# Side-chain chemistry of a nanobody against a bacterial HIT domain

The target is a bacterial HIT (histidine triad) domain-containing protein, and the sequence used here may represent just one domain of it.

Target sequence: MTRGHTLVIPKRHVASYFDLHEPEVNAIHKMLSMTKKNLEEQDKTVTGFNVGVNVGKDAGQSIFHVHVHLIPRRKGDMENPQGGVRGVIPSKRTY

The binder is a nanobody (VHH) with this starting sequence: EVQLLESGGGEVQPGGSLRLSCAASGFTVGDYDMSWYRQAPGKQREWVSVIKRDGSTDYAESVKGRFTISRDNAKNTLYLQMSSLRAEDTAVYYCVRIDHPTGPDADLIVMYWGQGTLVTVKP

The two are predicted to dock like this:
Amino acid sequence: MTRGHTLVIPKRHVASYFDLHEPEVNAIHKMLSMTKKNLEEQDKTVTGFNVGVNVGKDAGQSIFHVHVHLIPRRKGDMENPQGGVRGVIPSKRTY
Amino acid sequence: EVQLLESGGGEVQPGGSLRLSCAASGFTVGDYDMSWYRQAPGKQREWVSVIKRDGSTDYAESVKGRFTISRDNAKNTLYLQMSSLRAEDTAVYYCVRIDHPTGPDADLIVMYWGQGTLVTVKP
């Protein structure tokens, strides 16, 4: 886990990100934005972020309730960061 | 900054004991629900225990009677006392602060995670 890793979770039981109601999506985005700002202000080593959701068992969803991840990134925390979520495989999620 | 720093992990024999600590900064541990999660190699993270703001506690069935969660508000530290350890308890253990926002964000739960501490129960 990277220092500052944050989960934003709707209280309503909903398994898929794609079944979120619009007010829920807006609240999640607002919370992610506020948390990002706070992390950047409080920790100057944070220079990037990944935002991600696992939807479905084959994408690694183990709890069928939406979990939105905010992952702070720092210079040199990964040897080859290029591609980001496009090329990311589960081994970095346990770091 | 909200920071959670776990310590106290290490190697232990089956049946042994360890005490994990989570030093918190940027907030007061007693003002939030605080929790332990763990992730075994190749597995997804799983909930272990929670201590709520009101002091009430709860545990995953797999650890009931063996693990005790507590906090020390004066030291701003969360603890997990683990006893009767088994091989399946081998995992990275994470300290988690759980927020229950009010007002416009009341539909959300927010979880802030530490970096983790490794517990290895040797065969």

Numbering runs sequentially along each chain and does not follow an antibody scheme. The site on the target includes a strand from Thr6 to Pro10, the loop residues on either side of it, and a helical surface bearing Ala27, Ile28, Lys30, Met31 and Met34. The binder lays its third complementarity-determining region, CDR3, along the strand through backbone hydrogen bonds, while framework residues touch the surroundings.

All structures here are models, and every verdict on binding is predicted from them, not measured. Each step makes one substitution in the running best, initially the starting design, and is judged against it.

## CDR3 along the target strand

Step 1 is p.Ile109Pro, and predicted affinity falls sharply. In the starting design, the binder's Ile109 shares a backbone hydrogen bond with target Ile9 and rests against target Lys11. With proline there, the complex cannot be modelled with confidence. Proline has no amide hydrogen and restricts backbone geometry, so it probably disrupts the pairing with the target strand.

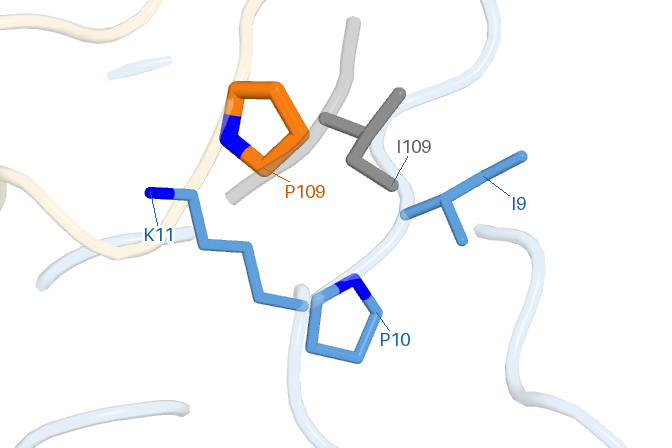
Close-up of p.Ile109Pro, with the old side chain in gray, the new one in orange, and target Ile9, Pro10 and Lys11 in blue. In every panel, a dashed line is a polar contact in that particular model; only those that persist from model to model count as bonds in the text.

With p.Tyr112Ile in step 2, predicted affinity holds roughly steady. The tyrosine, at the end of CDR3, lies against target Thr6, whereas isoleucine only grazes target His5 and Thr6. Elsewhere, binder Glu1 gains a salt bridge to target Arg3. The aromatic ring appears dispensable, but this replacement offers no net advantage and is not kept.

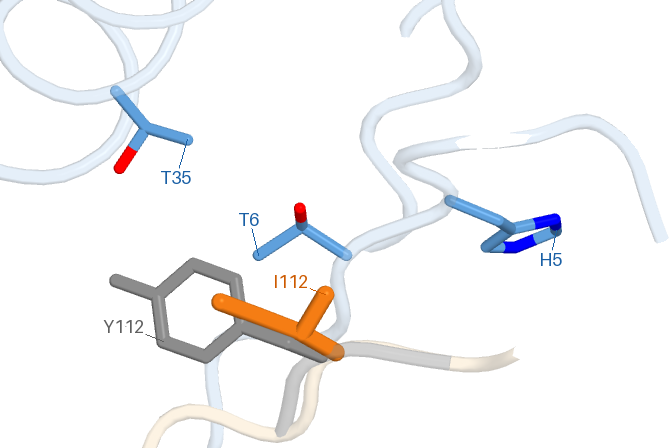
The p.Tyr112Ile substitution beside target His5, Thr6 and Thr35.

Step 3, p.Pro104Glu, leaves predicted affinity about where it was. This CDR3 proline has no consistent contact with the target, and the glutamate forms a salt bridge with target Lys30. An exposed ion pair often does little more than repay the cost of taking its charges out of water, which may be the case here. Proline stays.

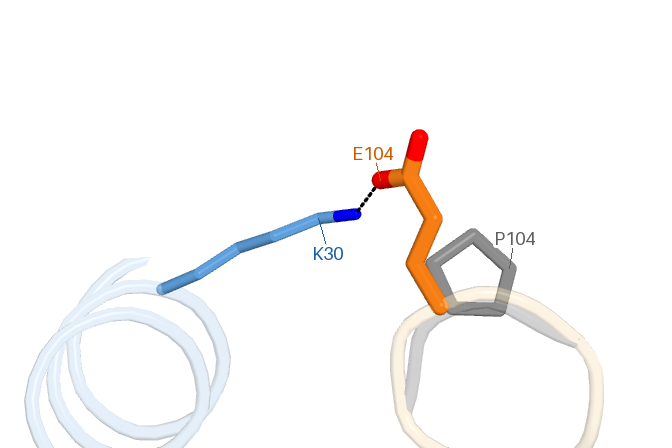
The p.Pro104Glu substitution with target Lys30.

## Between the strand and the helix

In step 4, p.Leu108Asp makes predicted affinity fall steeply. The binder's Leu108, in CDR3, nestles among Val8 of the target strand and Ala27, Ile28 and Met31 of the target helix. The aspartate variant has no reliable placement on the target. A likely reason is that these nonpolar neighbours offer a carboxylate nothing to replace the water it would have to shed.

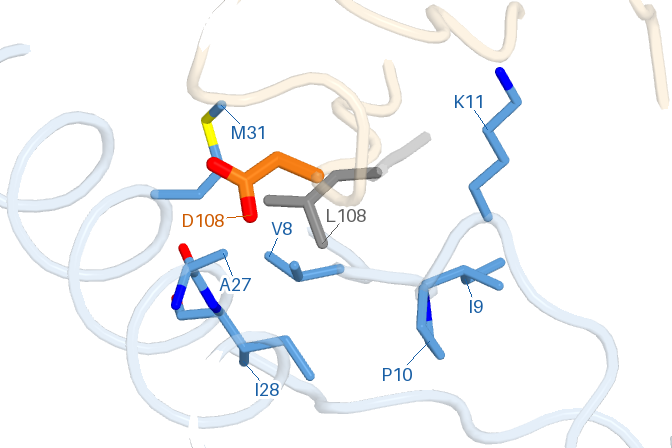
The p.Leu108Asp substitution among target residues including Val8, Ala27, Ile28 and Met31.

Step 5 introduces p.Val110Asn, and predicted affinity again falls a long way. Binder Val110 leans on target Met31, as binder Leu108 does; in an extended chain, residues two apart point to the same side. With asparagine, the binding arrangement becomes uncertain. Its polar amide presumably makes a poor partner for the greasy methionine side chain.

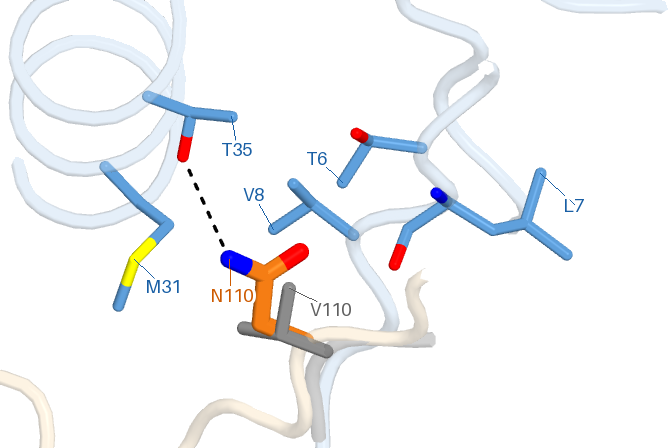
The p.Val110Asn substitution with target Thr6, Leu7, Val8, Met31 and Thr35.

For p.Leu108Arg, step 6, the fall in predicted affinity is large. No trustworthy model of the complex emerges once arginine replaces the leucine that bridges the target's strand and helix. Since both signs of charge fare badly, the trouble seems to be placing any charge in this nonpolar patch, perhaps compounded by the length of arginine.

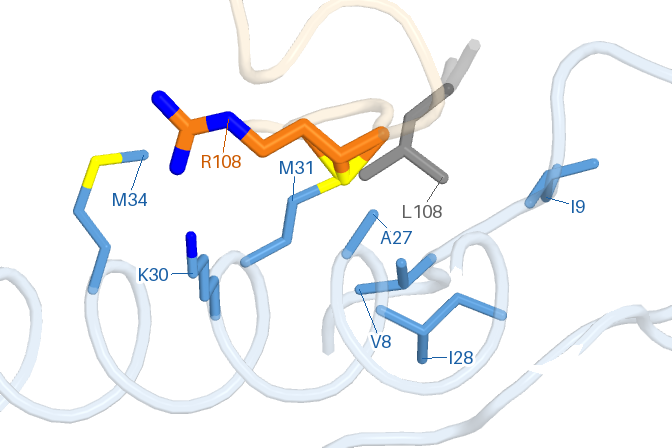
The p.Leu108Arg substitution near target residues including Val8, Ala27, Ile28, Lys30 and Met31.

Step 7 is p.Val110Ala, and predicted affinity falls far below that of the running best. Alanine is still nonpolar, but it lacks the two methyl groups with which valine can reach target Met31, and the variant cannot be placed with confidence. The position therefore appears to need enough volume as well as a nonpolar character.

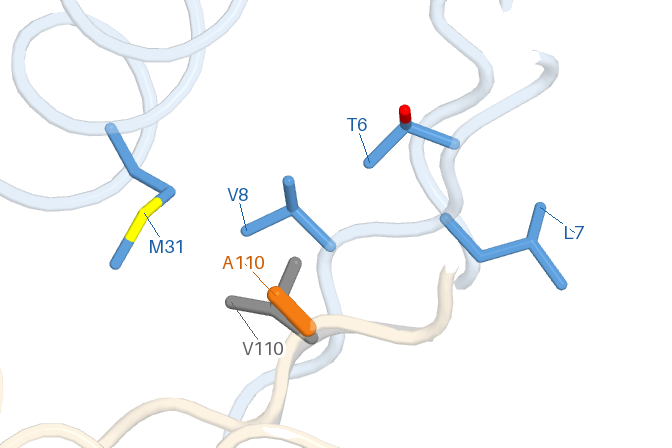
The p.Val110Ala substitution beside target Thr6, Leu7, Val8 and Met31.

After p.Ile109Val in step 8, predicted affinity is essentially unchanged. Valine preserves both the backbone hydrogen bond to target Ile9 and the contact with target Lys11. Both side chains branch at the beta carbon and suit an extended backbone. Together with the proline result, this suggests that strand geometry matters more here than the extra carbon of isoleucine. The running best keeps Ile109.

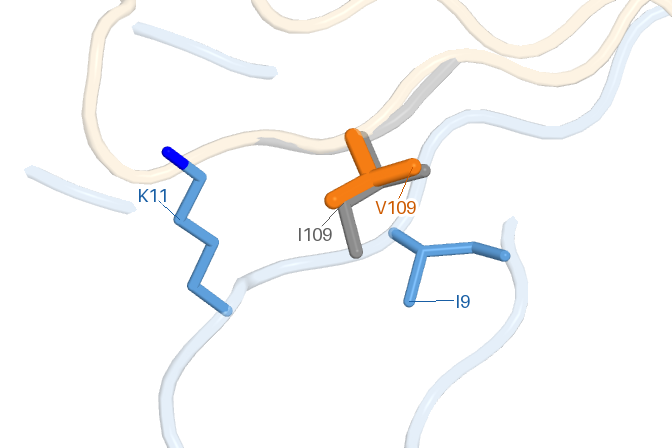
The p.Ile109Val substitution with target Ile9 and Lys11.

Step 9, p.Val110Thr, brings a steep fall in predicted affinity. Threonine is close to valine in shape, but it puts a hydroxyl in place of a methyl group at the position facing target Met31. The model no longer settles on a dependable complex. With size nearly constant, polarity is the most plausible cause.

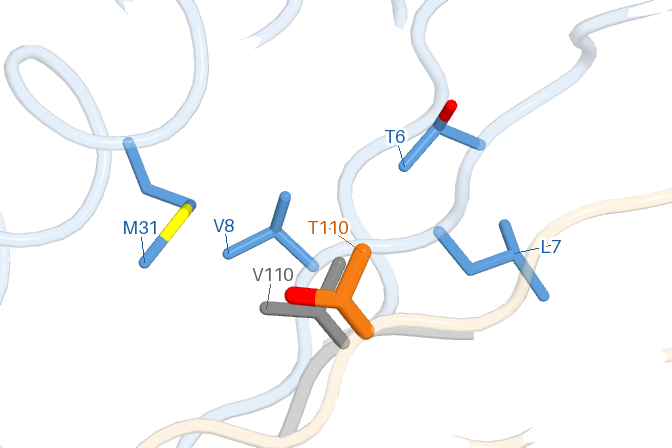
The p.Val110Thr substitution next to target Thr6, Leu7, Val8 and Met31.

## The strand and its flanking loops

In step 10, p.Ala106Gln has no appreciable effect on predicted affinity. This CDR3 residue hydrogen-bonds to target Lys11 through its backbone, which glutamine does just as alanine did, and the longer side chain finds no new partner. A close approach between two negative residues, binder Glu1 and target Asp43, disappears without evident benefit. Alanine is retained.

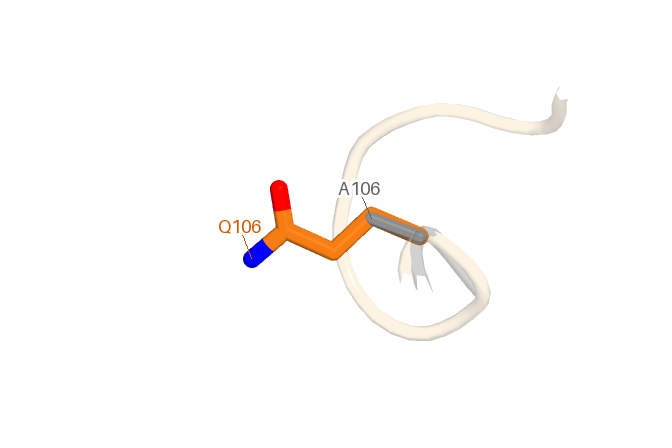
The p.Ala106Gln substitution, with no target residue near enough to be drawn.

Step 11 is p.Tyr112Leu, and predicted affinity rises, making this variant the running best. The side chain trades contact with target Thr6 for contact with Gly4 in the adjoining target loop, and binder Trp113 loses its packing against target His5. Leucine may fit beside the glycine better than a rigid ring or a beta-branched isoleucine does. Since isoleucine gave no gain, shape is a likelier explanation than hydrophobicity alone.

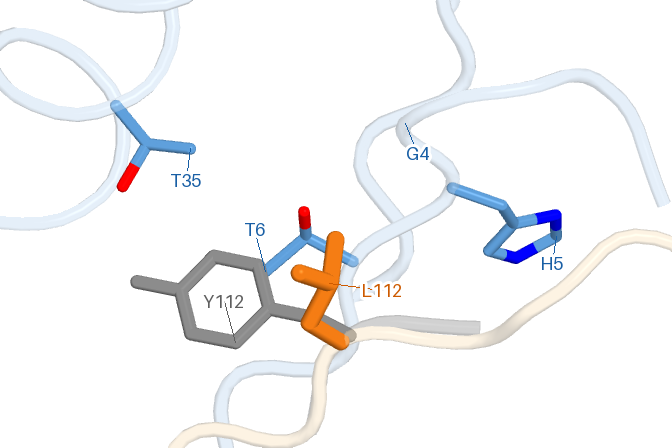
The p.Tyr112Leu substitution with target Gly4, His5, Thr6 and Thr35.

With p.Val110Leu in step 12, predicted affinity falls. Leucine keeps the contact with target Met31 and also reaches target Thr6 and Val8. Meanwhile, binder Asp105 gains a salt bridge to target Lys30, and binder Arg45 loses touch with target Met1. The added contacts do not translate into a better design, possibly because the larger residue crowds the space between strand and helix. The penalty is milder than for alanine, threonine or asparagine, but valine stays.

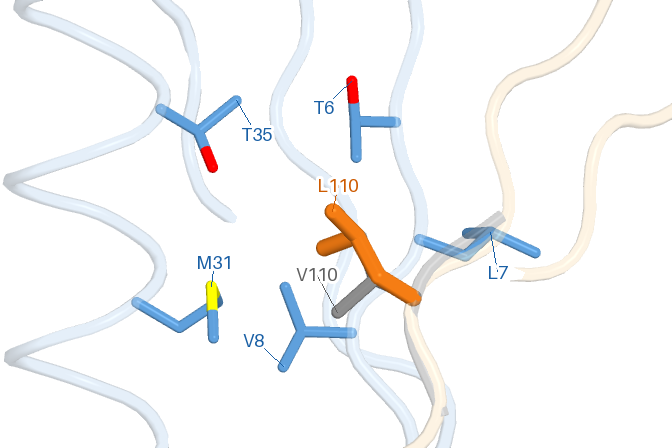
The p.Val110Leu substitution among target Thr6, Leu7, Val8, Met31 and Thr35.

Step 13 brings p.Met111Glu and a rise in predicted affinity, so the substitution is carried forward. Like methionine, glutamate at this CDR3 position forms a backbone hydrogen bond with target Leu7 and lies against target Leu7 and Ile9. The only other change is the loss of contact between binder Arg45 and target Met1, so the contacts do not explain the gain. Strand alternation should point this side chain away from binder positions 108 and 110, which may be why a charge is tolerated.

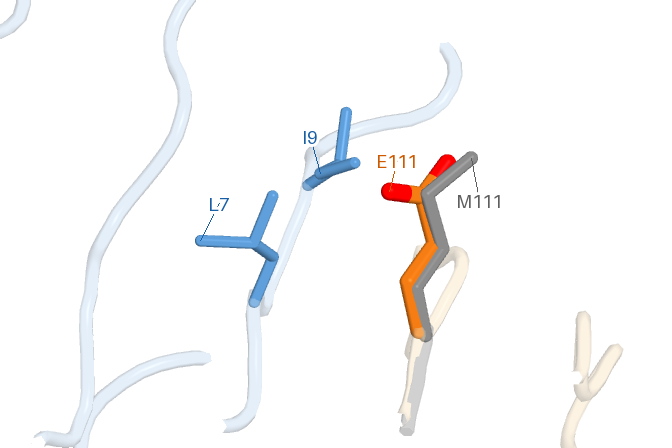
The p.Met111Glu substitution beside target Leu7 and Ile9.

## The helix face and the binder's loops

In step 14, p.Leu108Trp causes predicted affinity to fall heavily. Tryptophan retains the leucine's target partners, Val8, Ala27, Ile28 and Met31, and extends to target Ile9, Pro10 and Glu24. Touching more residues need not mean fitting better, and the bulky indole probably strains a space suited to leucine. The running best is unchanged.

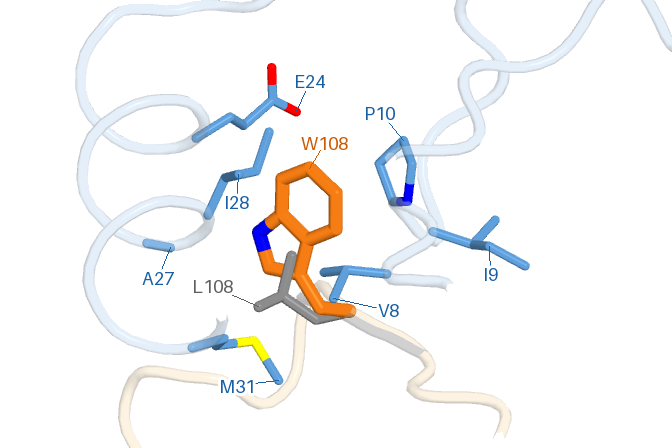
The p.Leu108Trp substitution with target Val8, Ile9, Pro10, Glu24, Ala27, Ile28 and Met31.

Step 15 is p.Asp105Phe; predicted affinity rises, and phenylalanine joins the running best. The CDR3 aspartate touched only target Met31, while the ring spreads over Ala27, Lys30, Met31 and Met34 of the target helix. Methionines, alanine and the hydrocarbon stem of lysine make a good surface for an aromatic group. Covering it plausibly accounts for the gain, even though binder Leu108 loses contact with target Val8.

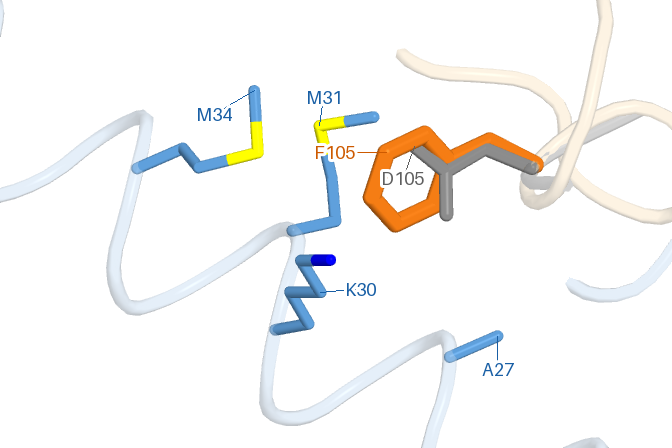
The p.Asp105Phe substitution against target Ala27, Lys30, Met31 and Met34.

With p.Asp107Glu, step 16, predicted affinity falls sharply. The CDR3 aspartate pairs its backbone with that of target Lys11, but the glutamate pairs with target Ile9 instead. Binder Pro101 also leaves target Met31, and binder Glu1 is no longer close to target Asp43. The switch of partner suggests that the loop has slipped along the strand, although the contacts do not reveal why one extra methylene would cause this. Aspartate is kept.

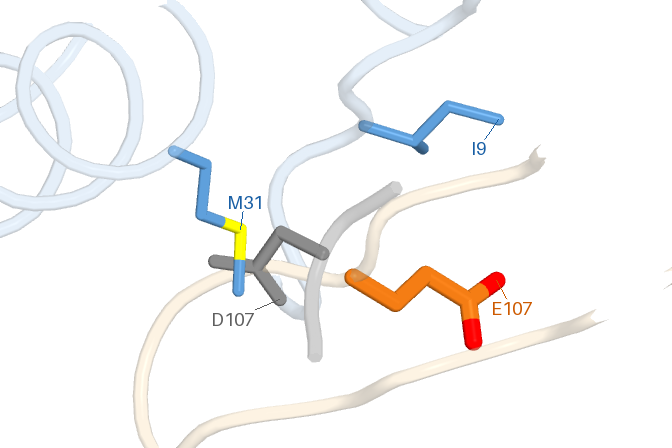
The p.Asp107Glu substitution with target Ile9 and Met31, the previous binder superimposed on the new pose.

Step 17, p.Asp54Gly, leaves predicted affinity level. The position lies in CDR2, where neither residue makes a lasting contact with the target. Removing the side chain thus appears to cost the interface nothing and to add nothing, and the substitution is not adopted.

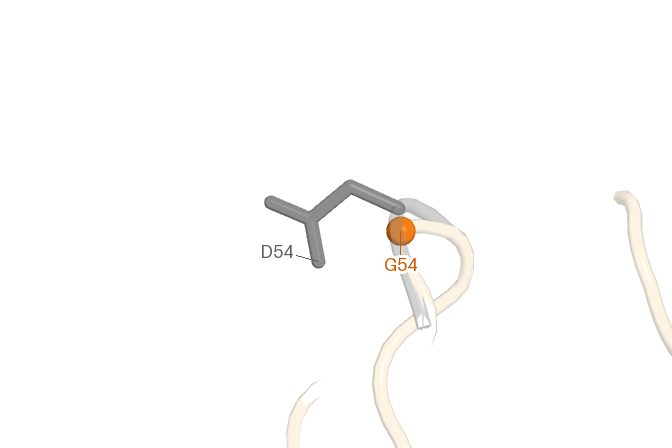
The p.Asp54Gly substitution, with no target residue within drawing distance.

In step 18, p.Phe105Tyr yields much the same predicted affinity. Tyrosine covers the same target residues as phenylalanine: Ala27, Lys30, Met31 and Met34. The ring seems to supply the useful packing, with the hydroxyl merely tolerated, and phenylalanine remains in place.

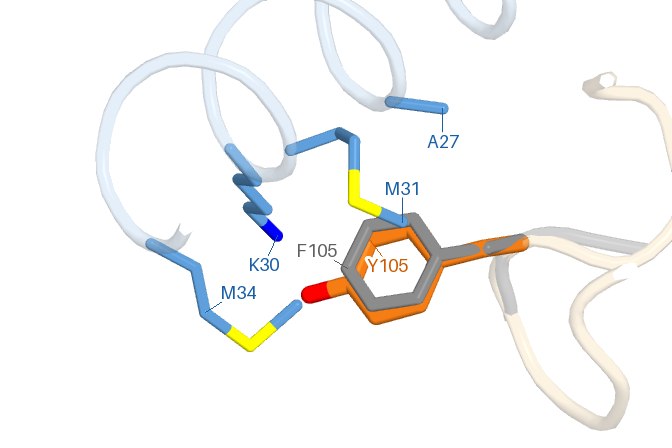
The p.Phe105Tyr substitution beside target Ala27, Lys30, Met31 and Met34.

## The interface as a whole

The best design overall carries p.Asp105Phe/p.Met111Glu/p.Tyr112Leu. Its predicted affinity is far above that of the start, and its interface is modelled with confidence.

Final sequence: EVQLLESGGGEVQPGGSLRLSCAASGFTVGDYDMSWYRQAPGKQREWVSVIKRDGSTDYAESVKGRFTISRDNAKNTLYLQMSSLRAEDTAVYYCVRIDHPTGPFADLIVELWGQGTLVTVKP

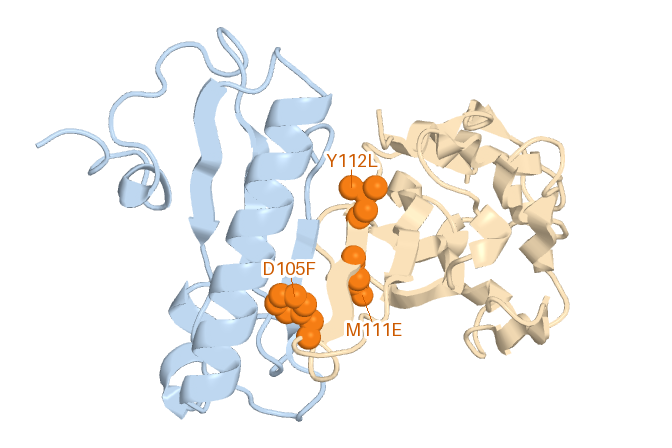
The whole final complex, with the target in pale blue, the binder in pale orange, and the side chains that differ from the start as orange spheres.

The predictions favor a binder that pairs with the target strand, using the backbones of binder residues 107, 109, 111 and 113 to meet target Lys11, Ile9, Leu7 and His5, respectively. Along this stretch of the binder, they prefer aspartate to glutamate at 107, accept isoleucine or valine but not proline at 109, and favor glutamate over methionine at 111 and leucine over tyrosine or isoleucine at 112.

Toward the target helix, and especially its Met31, they favor nonpolar binder side chains of well-matched size: leucine at 108, valine at 110, and phenylalanine or tyrosine at 105. The changes to avoid are a charge or a bulky ring at 108, and a polar, smaller or larger residue at 110. The substitutions tried at binder positions 54, 104 and 106 make little predicted difference, even when one adds a salt bridge. In these models, the target chiefly rewards intact backbone pairing and a close nonpolar fit against its helix.